Client: The target is acyl-coenzyme A thioesterase THEM4: MSDIEHADAWIQKEYSPENSHCYGCGVANPHGNGLRTYLNGAETVSRFTPDPMYSGGVPGNVYGGMIASLFDCHGTASAAAFHRQQSDDPSGPLGRFVTASLHVNFLAPTPQAQVLTVSGKLKAIDGRKVWVEMTLTAGEALCATAEMLAIALRK

The starting minibinder is: RSLREKFEKNFREAIERVLKKGMKALGYSDKAIEEALEKLVSAAKKIDLAKISPDAFFGEMIKAQEGLNLRVKNMAANTAVEELLKYKRAAQ

This is the structural model for those sequences.
């Protein structure tokens, strides 16, 4: 039995084995970040502390690409969860989504060695298209925002 | 039997499971797994679970895993927060 069958509630646990190799969040990638995104009512949340090696150009700041990767994984998980939540079968299988676009606004330096919290909310659904609004905070400091358009794949 | 005692039992079991899975996959010894478990359990025992926020608890669990692989640290900290949230809901 894989650990995907544990009673834990994070979204990426439900990804199919073929789609679980993501560096950022794949449960089948033991060398990746292992990001876990949780659905809580109408919002999603991920918590993560990046390895110090992911430094920006200025010491003490997190690399912007790491921030974007957190939004990418959080956003597609959120899109899948929100799409199912709004469907005719909210207890059914999770659909597979891919990023069509990701727009990131870097508002303040993101400090290293702190808990980063990514939050997501559904902006809109139009058929296979799901827009997700996201924030990244360190404590109470808003460091970045993002908007994702995610697209459901047919199978 | 208290909520605190129930938390401590469930926390130990959940953390042990995730550490064994994550650390064995990366070649850590059984001794290293036991040491990591005891550090997390000890850190959680010192915390006022009713007062601490989930973000702060996550941070404390990361700090308690000095020297461990990043994936293991984040996985265990997320599992720890799951148990904290169960405790907080039961305490309402």
């Amino acid at each position: 039995m894989s650990d995907i069958e544990h009673a834990d509630a994070w979204i990426q646990k439900e990804y199919s084995p073929e789609n679980s190799h993501c560096y950022g969040c794949g449960v089948a990638n033991p060398h990746g970040n292992g990001l876990r995104t949780y659905l809580n009512g109408a919002e999603t949340v991920s918590r993560f502390t990046p390895d110090p090696m992911y430094s920006g150009g200025v010491p003490g700041n997190v690399y912007g690409g790491m921030i974007a990767s957190l939004f990418d994984c959080h956003g597609t998980a959120s899109a899948a969860a929100f799409h199912r939540q709004q469907s005719d079968d909210p207890s059914g299988p999770l659909g597979r989504f891919v990023t069509a676009s990701l727009h990131v606004n870097f508002l303040a330096p993101t400090p290293q060695a702190q808990v980063l919290t990514v939050s997501g909310k559904l902006k809109a659904i139009d058929g296979r298209k799901v827009w997700v609004e996201m924030t990244l905070t360190a404590g109470e400091a808003l460091c970045a925002t993002a908007e994702m358009l995610a697209i459901a794949l047919r199978k | 039997r208290s909520l605190r005692e129930k938390f401590e039992k469930n926390f130990r079991e959940a953390i042990e499971r995730v550490l064994k899975k994550g650390m064995k996959a990366l070649g850590y010894s059984d001794k290293a797994i036991e040491e990591a478990l005891e550090k997390l359990v000890s850190a959680a025992k010192k915390i006022d679970l009713a007062k601490i926020s989930p973000d702060a608890f996550f941070g404390e669990m990361i700090k308690a895993q000095e020297g461990l692989n990043l994936r293991v640290k984040n996985m265990a900290a997320n599992t720890a927060v799951e148990e904290l949230l169960k405790y907080k809901r039961a305490a309402q």

Consultant: The structures and binding effects discussed here are computed predictions, not measurements.

Client: What does N74A do? Binder Asn74 lies against target Phe48 and hydrogen-bonds to the Thr49 backbone.

Consultant: The modelled interface deteriorates sharply, leaving no reliable binding arrangement. Alanine cannot make that hydrogen bond and offers less surface, which probably explains the loss.

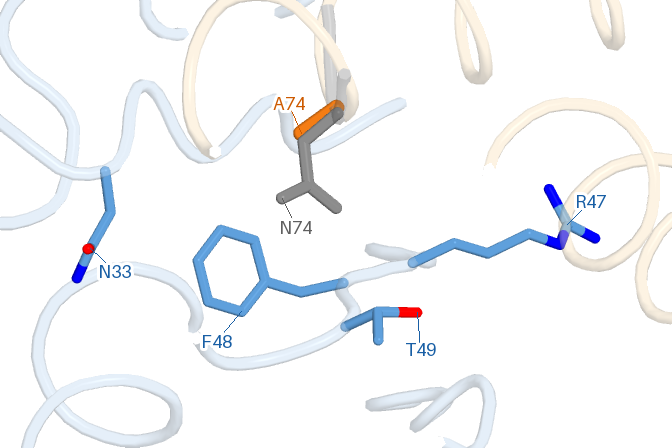
N74A overlaid on the reference pose near target Phe48 and Thr49, with the old side chain gray, the new orange and target residues blue. These views use one predicted model apiece and draw its polar contacts as dashes; the discussion ignores those that don't recur across predictions.

Client: And V18N+R71A+N78M? Binder Val18 grazes target Arg36, Arg71 hydrogen-bonds to the backbone of Gly26, Val27 and Asn29, and Asn78 touches Arg36 and Tyr38.

Consultant: This is predicted to be severely damaging, with no dependable placement. Losing arginine's bonds to that loop is a plausible cause, but three changes share the blame.

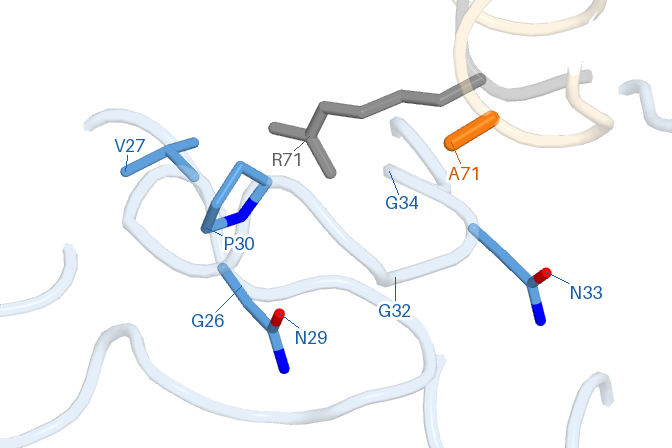
R71A beside target Gly26, Val27, Asn29 and Pro30.

Client: What about D55N+N74M? Binder Asp55 forms a salt bridge with target Arg47 and a hydrogen bond to Thr117; Asn74 holds the Thr49 backbone.

Consultant: The modelled interface deteriorates badly and becomes uncertain. One change removes a charge and the other a hydrogen-bonding amide; either could be responsible.

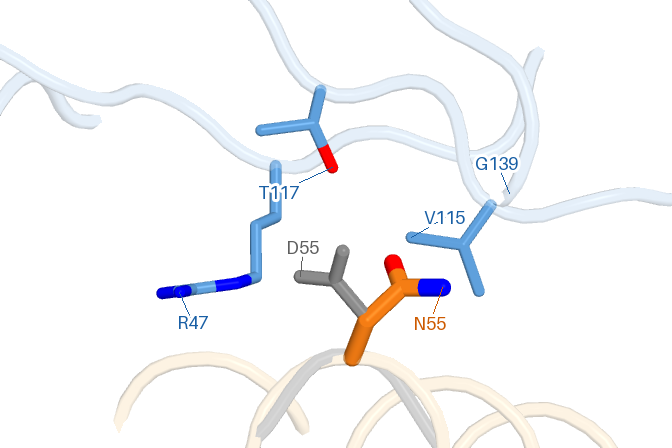
D55N overlaid on the reference pose near target Arg47 and Thr117.

Client: N78L+E82V? Both binder residues meet target Arg36 and Tyr38, with Glu82 making a salt bridge to the first and a hydrogen bond to the second.

Consultant: Heavy damage is predicted, and no credible complex emerges. This patch may need polar partners, though neither change is isolated.

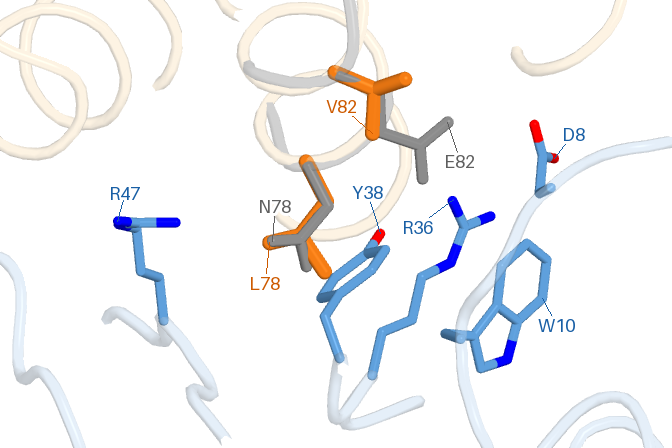
N78L+E82V overlaid on the reference pose near target Arg36 and Tyr38.

Client: P54I+D55T+R71L? Binder Pro54 skims target Arg47, Asp55 pairs with it, and Arg71 grips the loop around Asn29.

Consultant: The modelled interface deteriorates greatly, without a trustworthy docking position. Threonine lacks the charge and leucine the hydrogen-bond donors, but their shares are unknown.

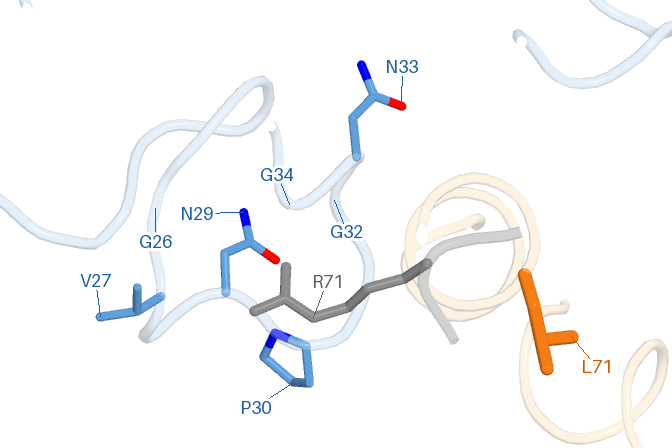
R71L overlaid on the reference pose near target Gly26, Val27 and Asn29.

Client: F58Y+M75L? Binder Phe58 rests against target Arg47, Phe48 and Val115, while Met75 brushes Arg36.

Consultant: The pair is predicted to be very damaging, leaving the placement unresolved. Tyrosine's hydroxyl may fit poorly here, although M75L could contribute.

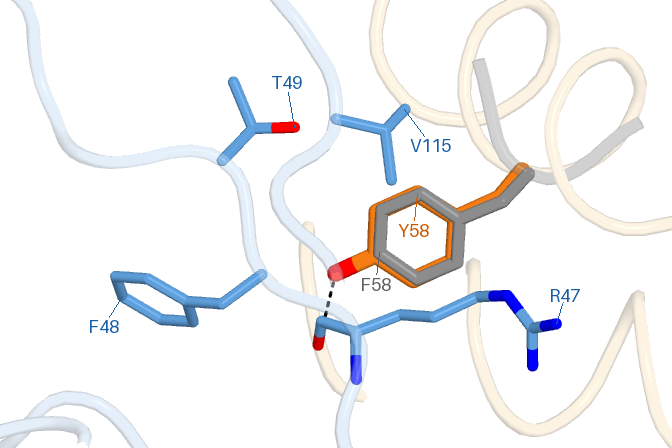
F58Y beside target Arg47, Phe48 and Val115.

Client: And F58L alone, replacing the ring against those same target residues?

Consultant: Again the modelled interface deteriorates drastically, with no convincing complex. Leucine is hydrophobic too, so the site seems to need phenylalanine's size and flat shape.

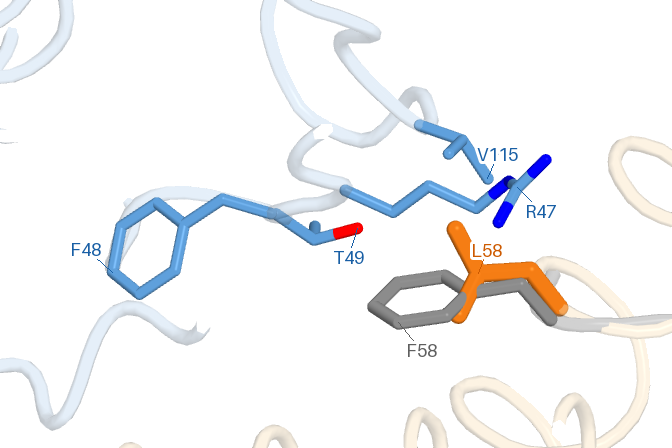
F58L overlaid on the reference pose near target Arg47, Phe48 and Val115.

Client: P54A? Binder Pro54 has only marginal contact with target Arg47.

Consultant: It is predicted to be damaging. Alanine keeps that faint touch, so contacts don't explain it; proline's rigidity may help shape this part of the third helix.

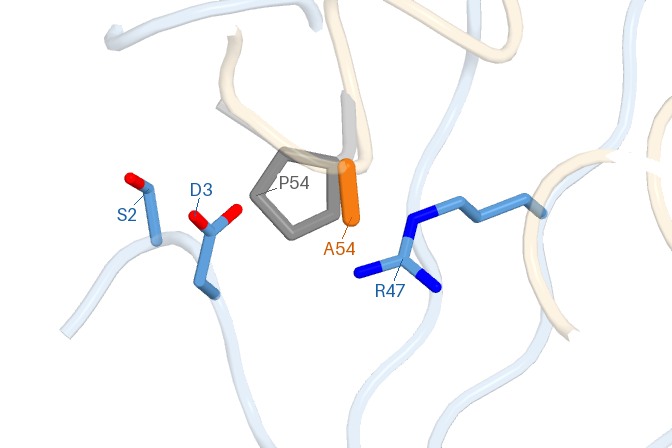
P54A near target Ser2, Asp3 and Arg47.

Client: R1M? Binder Arg1 has no lasting contact with the target.

Consultant: It is predicted to be tolerated, and the reference stays. Methionine makes no stable contact either.

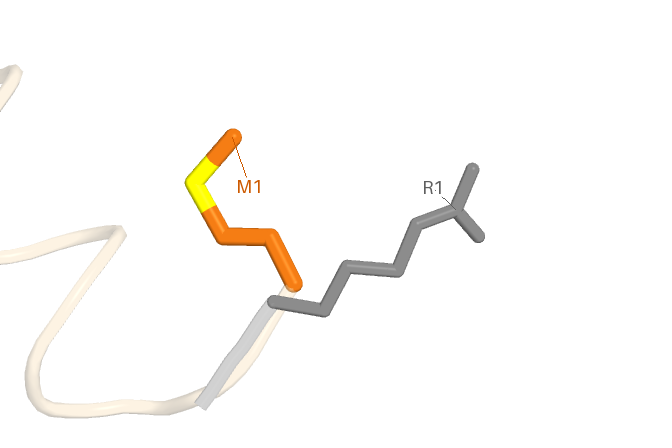
R1M, with no target residue close enough to draw.

Client: L70Q? Binder Leu70, in the fourth helix, lies against target Phe48, Pro50 and Asp51.

Consultant: The modelled interface improves, and this becomes the reference. Gln70 touches target Thr49, Pro50 and Asp51 and hydrogen-bonds to the Thr49 backbone, which likely accounts for the gain. Elsewhere, binder Lys86 gains a salt bridge with target Asp8.

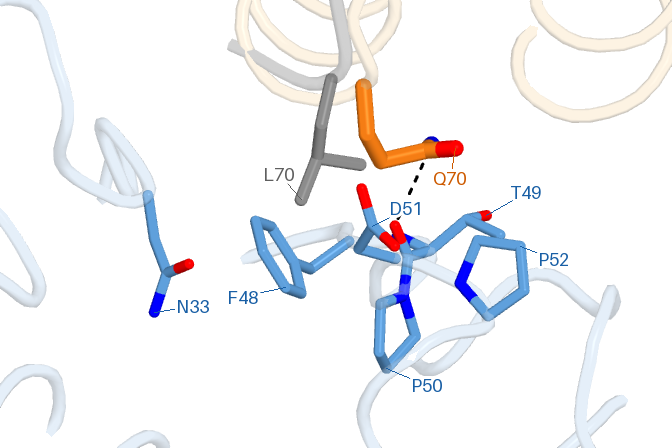
L70Q beside target Phe48, Thr49, Pro50 and Asp51.

Client: T79E? Binder Thr79 hydrogen-bonds to target Arg36.

Consultant: It is predicted to be strongly damaging, with no well-defined complex. Glutamate complements arginine's charge, but may be too long to substitute comfortably for threonine.

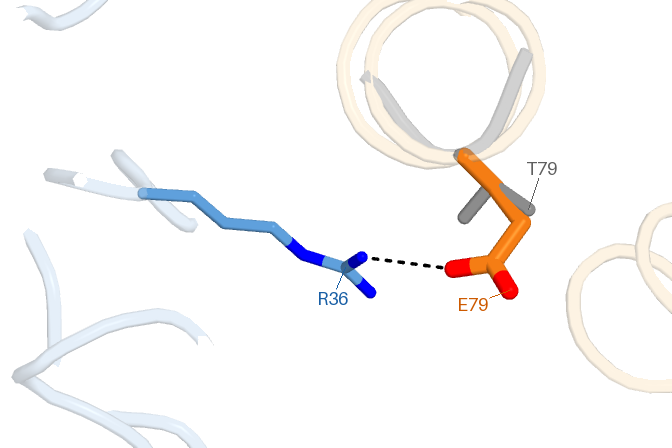
T79E beside target Arg36.

Client: K86R? Binder Lys86 makes that salt bridge with target Asp8.

Consultant: The modelled interface is essentially unchanged, so the reference stays. Arginine keeps the bridge, suggesting either positive side chain serves.

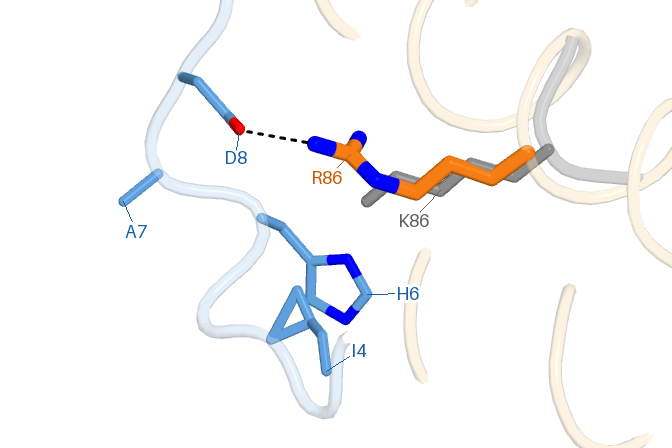
K86R near target Ala7 and Asp8.

Client: R1M+Q70L+A76S? Of these binder residues, only Gln70 engages the target, bonding to the Thr49 backbone.

Consultant: The modelled interface deteriorates. Leu70 touches only target Asp51, and smaller contacts shift around binder Ile62 and Arg71. The lost hydrogen bond is the likeliest cause, though A76S is not separated from it.

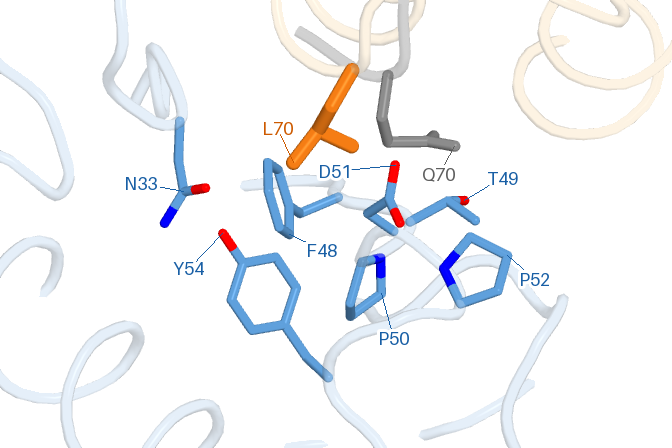
Q70L beside target Thr49, Pro50 and Asp51.

Client: N10R+Q70N? Binder Asn10 makes no regular target contact; Gln70 spans target Thr49 to Asp51.

Consultant: The combination is predicted to be advantageous and becomes the reference. Asn70 keeps the backbone bond and touches Asp51, while Arg10 stays uninvolved. Binder Ile62 gains contact with target Thr49, and the Lys86 bridge disappears. The shorter amide may fit more closely, but neither change can take sole credit.

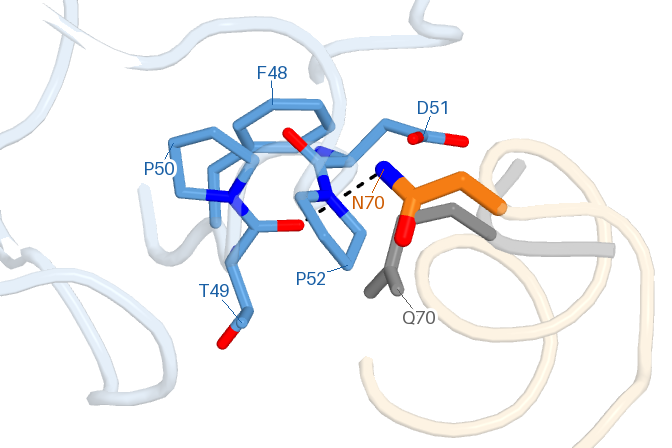
Q70N beside target Thr49, Pro50 and Asp51.

Client: N78D+T79E? Binder Asn78 touches target Arg36, and Thr79 hydrogen-bonds to it.

Consultant: The prediction is that this is damaging. Asp78 keeps its contact and Glu79 forms a salt bridge with Arg36, so a new charge pair guarantees nothing. Threonine's compact fit may matter more.

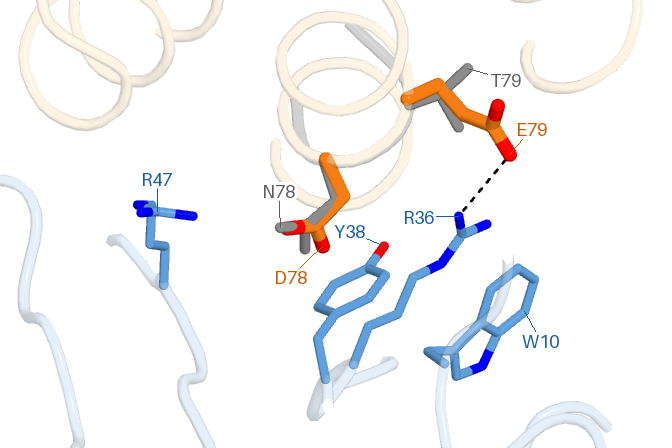
N78D+T79E beside target Arg36 and Tyr38.

Client: I15M+N78D+T79E? That replaces the same two partners of target Arg36, plus binder Ile15, which has no persistent target contact.

Consultant: The modelled interface deteriorates severely, with no reliable placement. Only I15M distinguishes this from the previous variant, so methionine may disturb the binder's own packing in this setting.

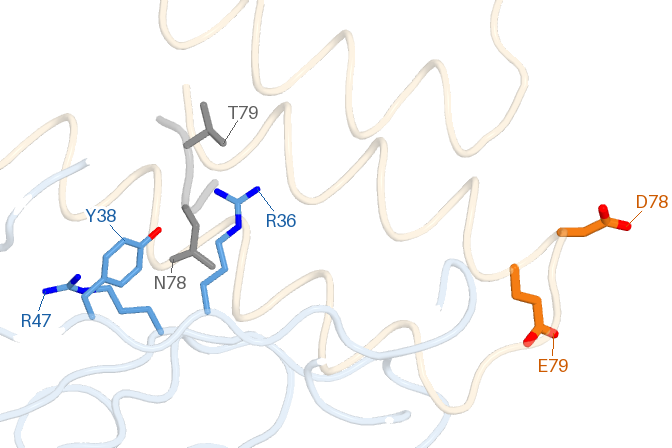
N78D+T79E overlaid on the reference pose near target Arg36, Tyr38 and Arg47.

Client: G22E+N78D+K86R? Binder Gly22 has no consistent target contact, Asn78 meets target Arg36, and Lys86 now touches Ala7.

Consultant: The modelled interface improves, making this the reference. Arg86 forms a salt bridge with target Asp8, Asp78 stays against Arg36, and Glu22 makes no firm contact. Binder Leu26 and Met75 gain contacts with target His31 and Gly34, respectively. Better charge matching and a steadier first helix could both help, but the contributions are not separable.

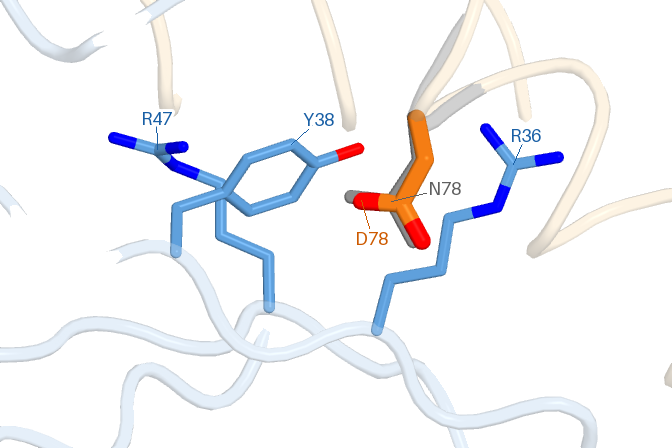
N78D beside target Arg36, Tyr38 and Arg47.

Client: Which design is best overall?

Consultant: That last one, carrying N10R+G22E+L70N+N78D+K86R relative to the start. Its modelled interface is confidently predicted and greatly improved: RSLREKFEKRFREAIERVLKKEMKALGYSDKAIEEALEKLVSAAKKIDLAKISPDAFFGEMIKAQEGLNNRVKNMAADTAVEELLRYKRAAQ

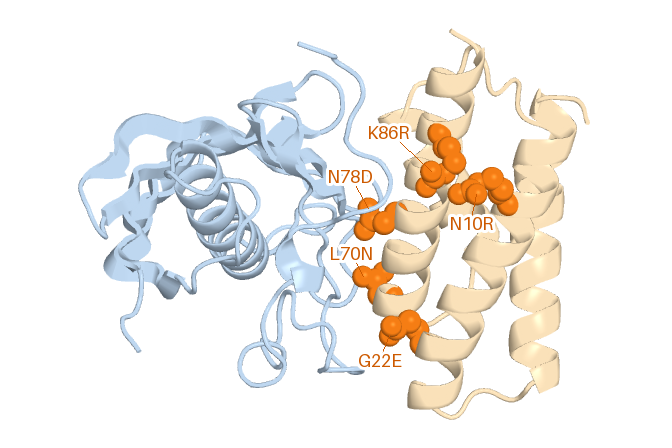
The final complex, with the target pale blue, the binder pale orange and side chains differing from the start as orange spheres.

Client: What does this target want from a binder?

Consultant: The predictions favor phenylalanine at binder position 58, against target Arg47, Phe48 and Val115, and amides at 70 and 74 that hydrogen-bond to the Thr49 backbone. Compact Thr79 suits target Arg36, and Pro54 is worth keeping despite its slight contact.

With evidence only from combined changes, they also favor binder Asp55 facing target Arg47, Arg71 reaching the loop backbone at Asn29, and Glu82 with Asp78 or Asn78 beside Arg36. Arginine or lysine at 86 can pair with target Asp8.

They argue against leucine at 58, alanine at 54 or 74, glutamate at 79, and replacing the polar contacts with hydrophobic side chains. Even positions without target contacts, such as binder Ile15, deserve caution.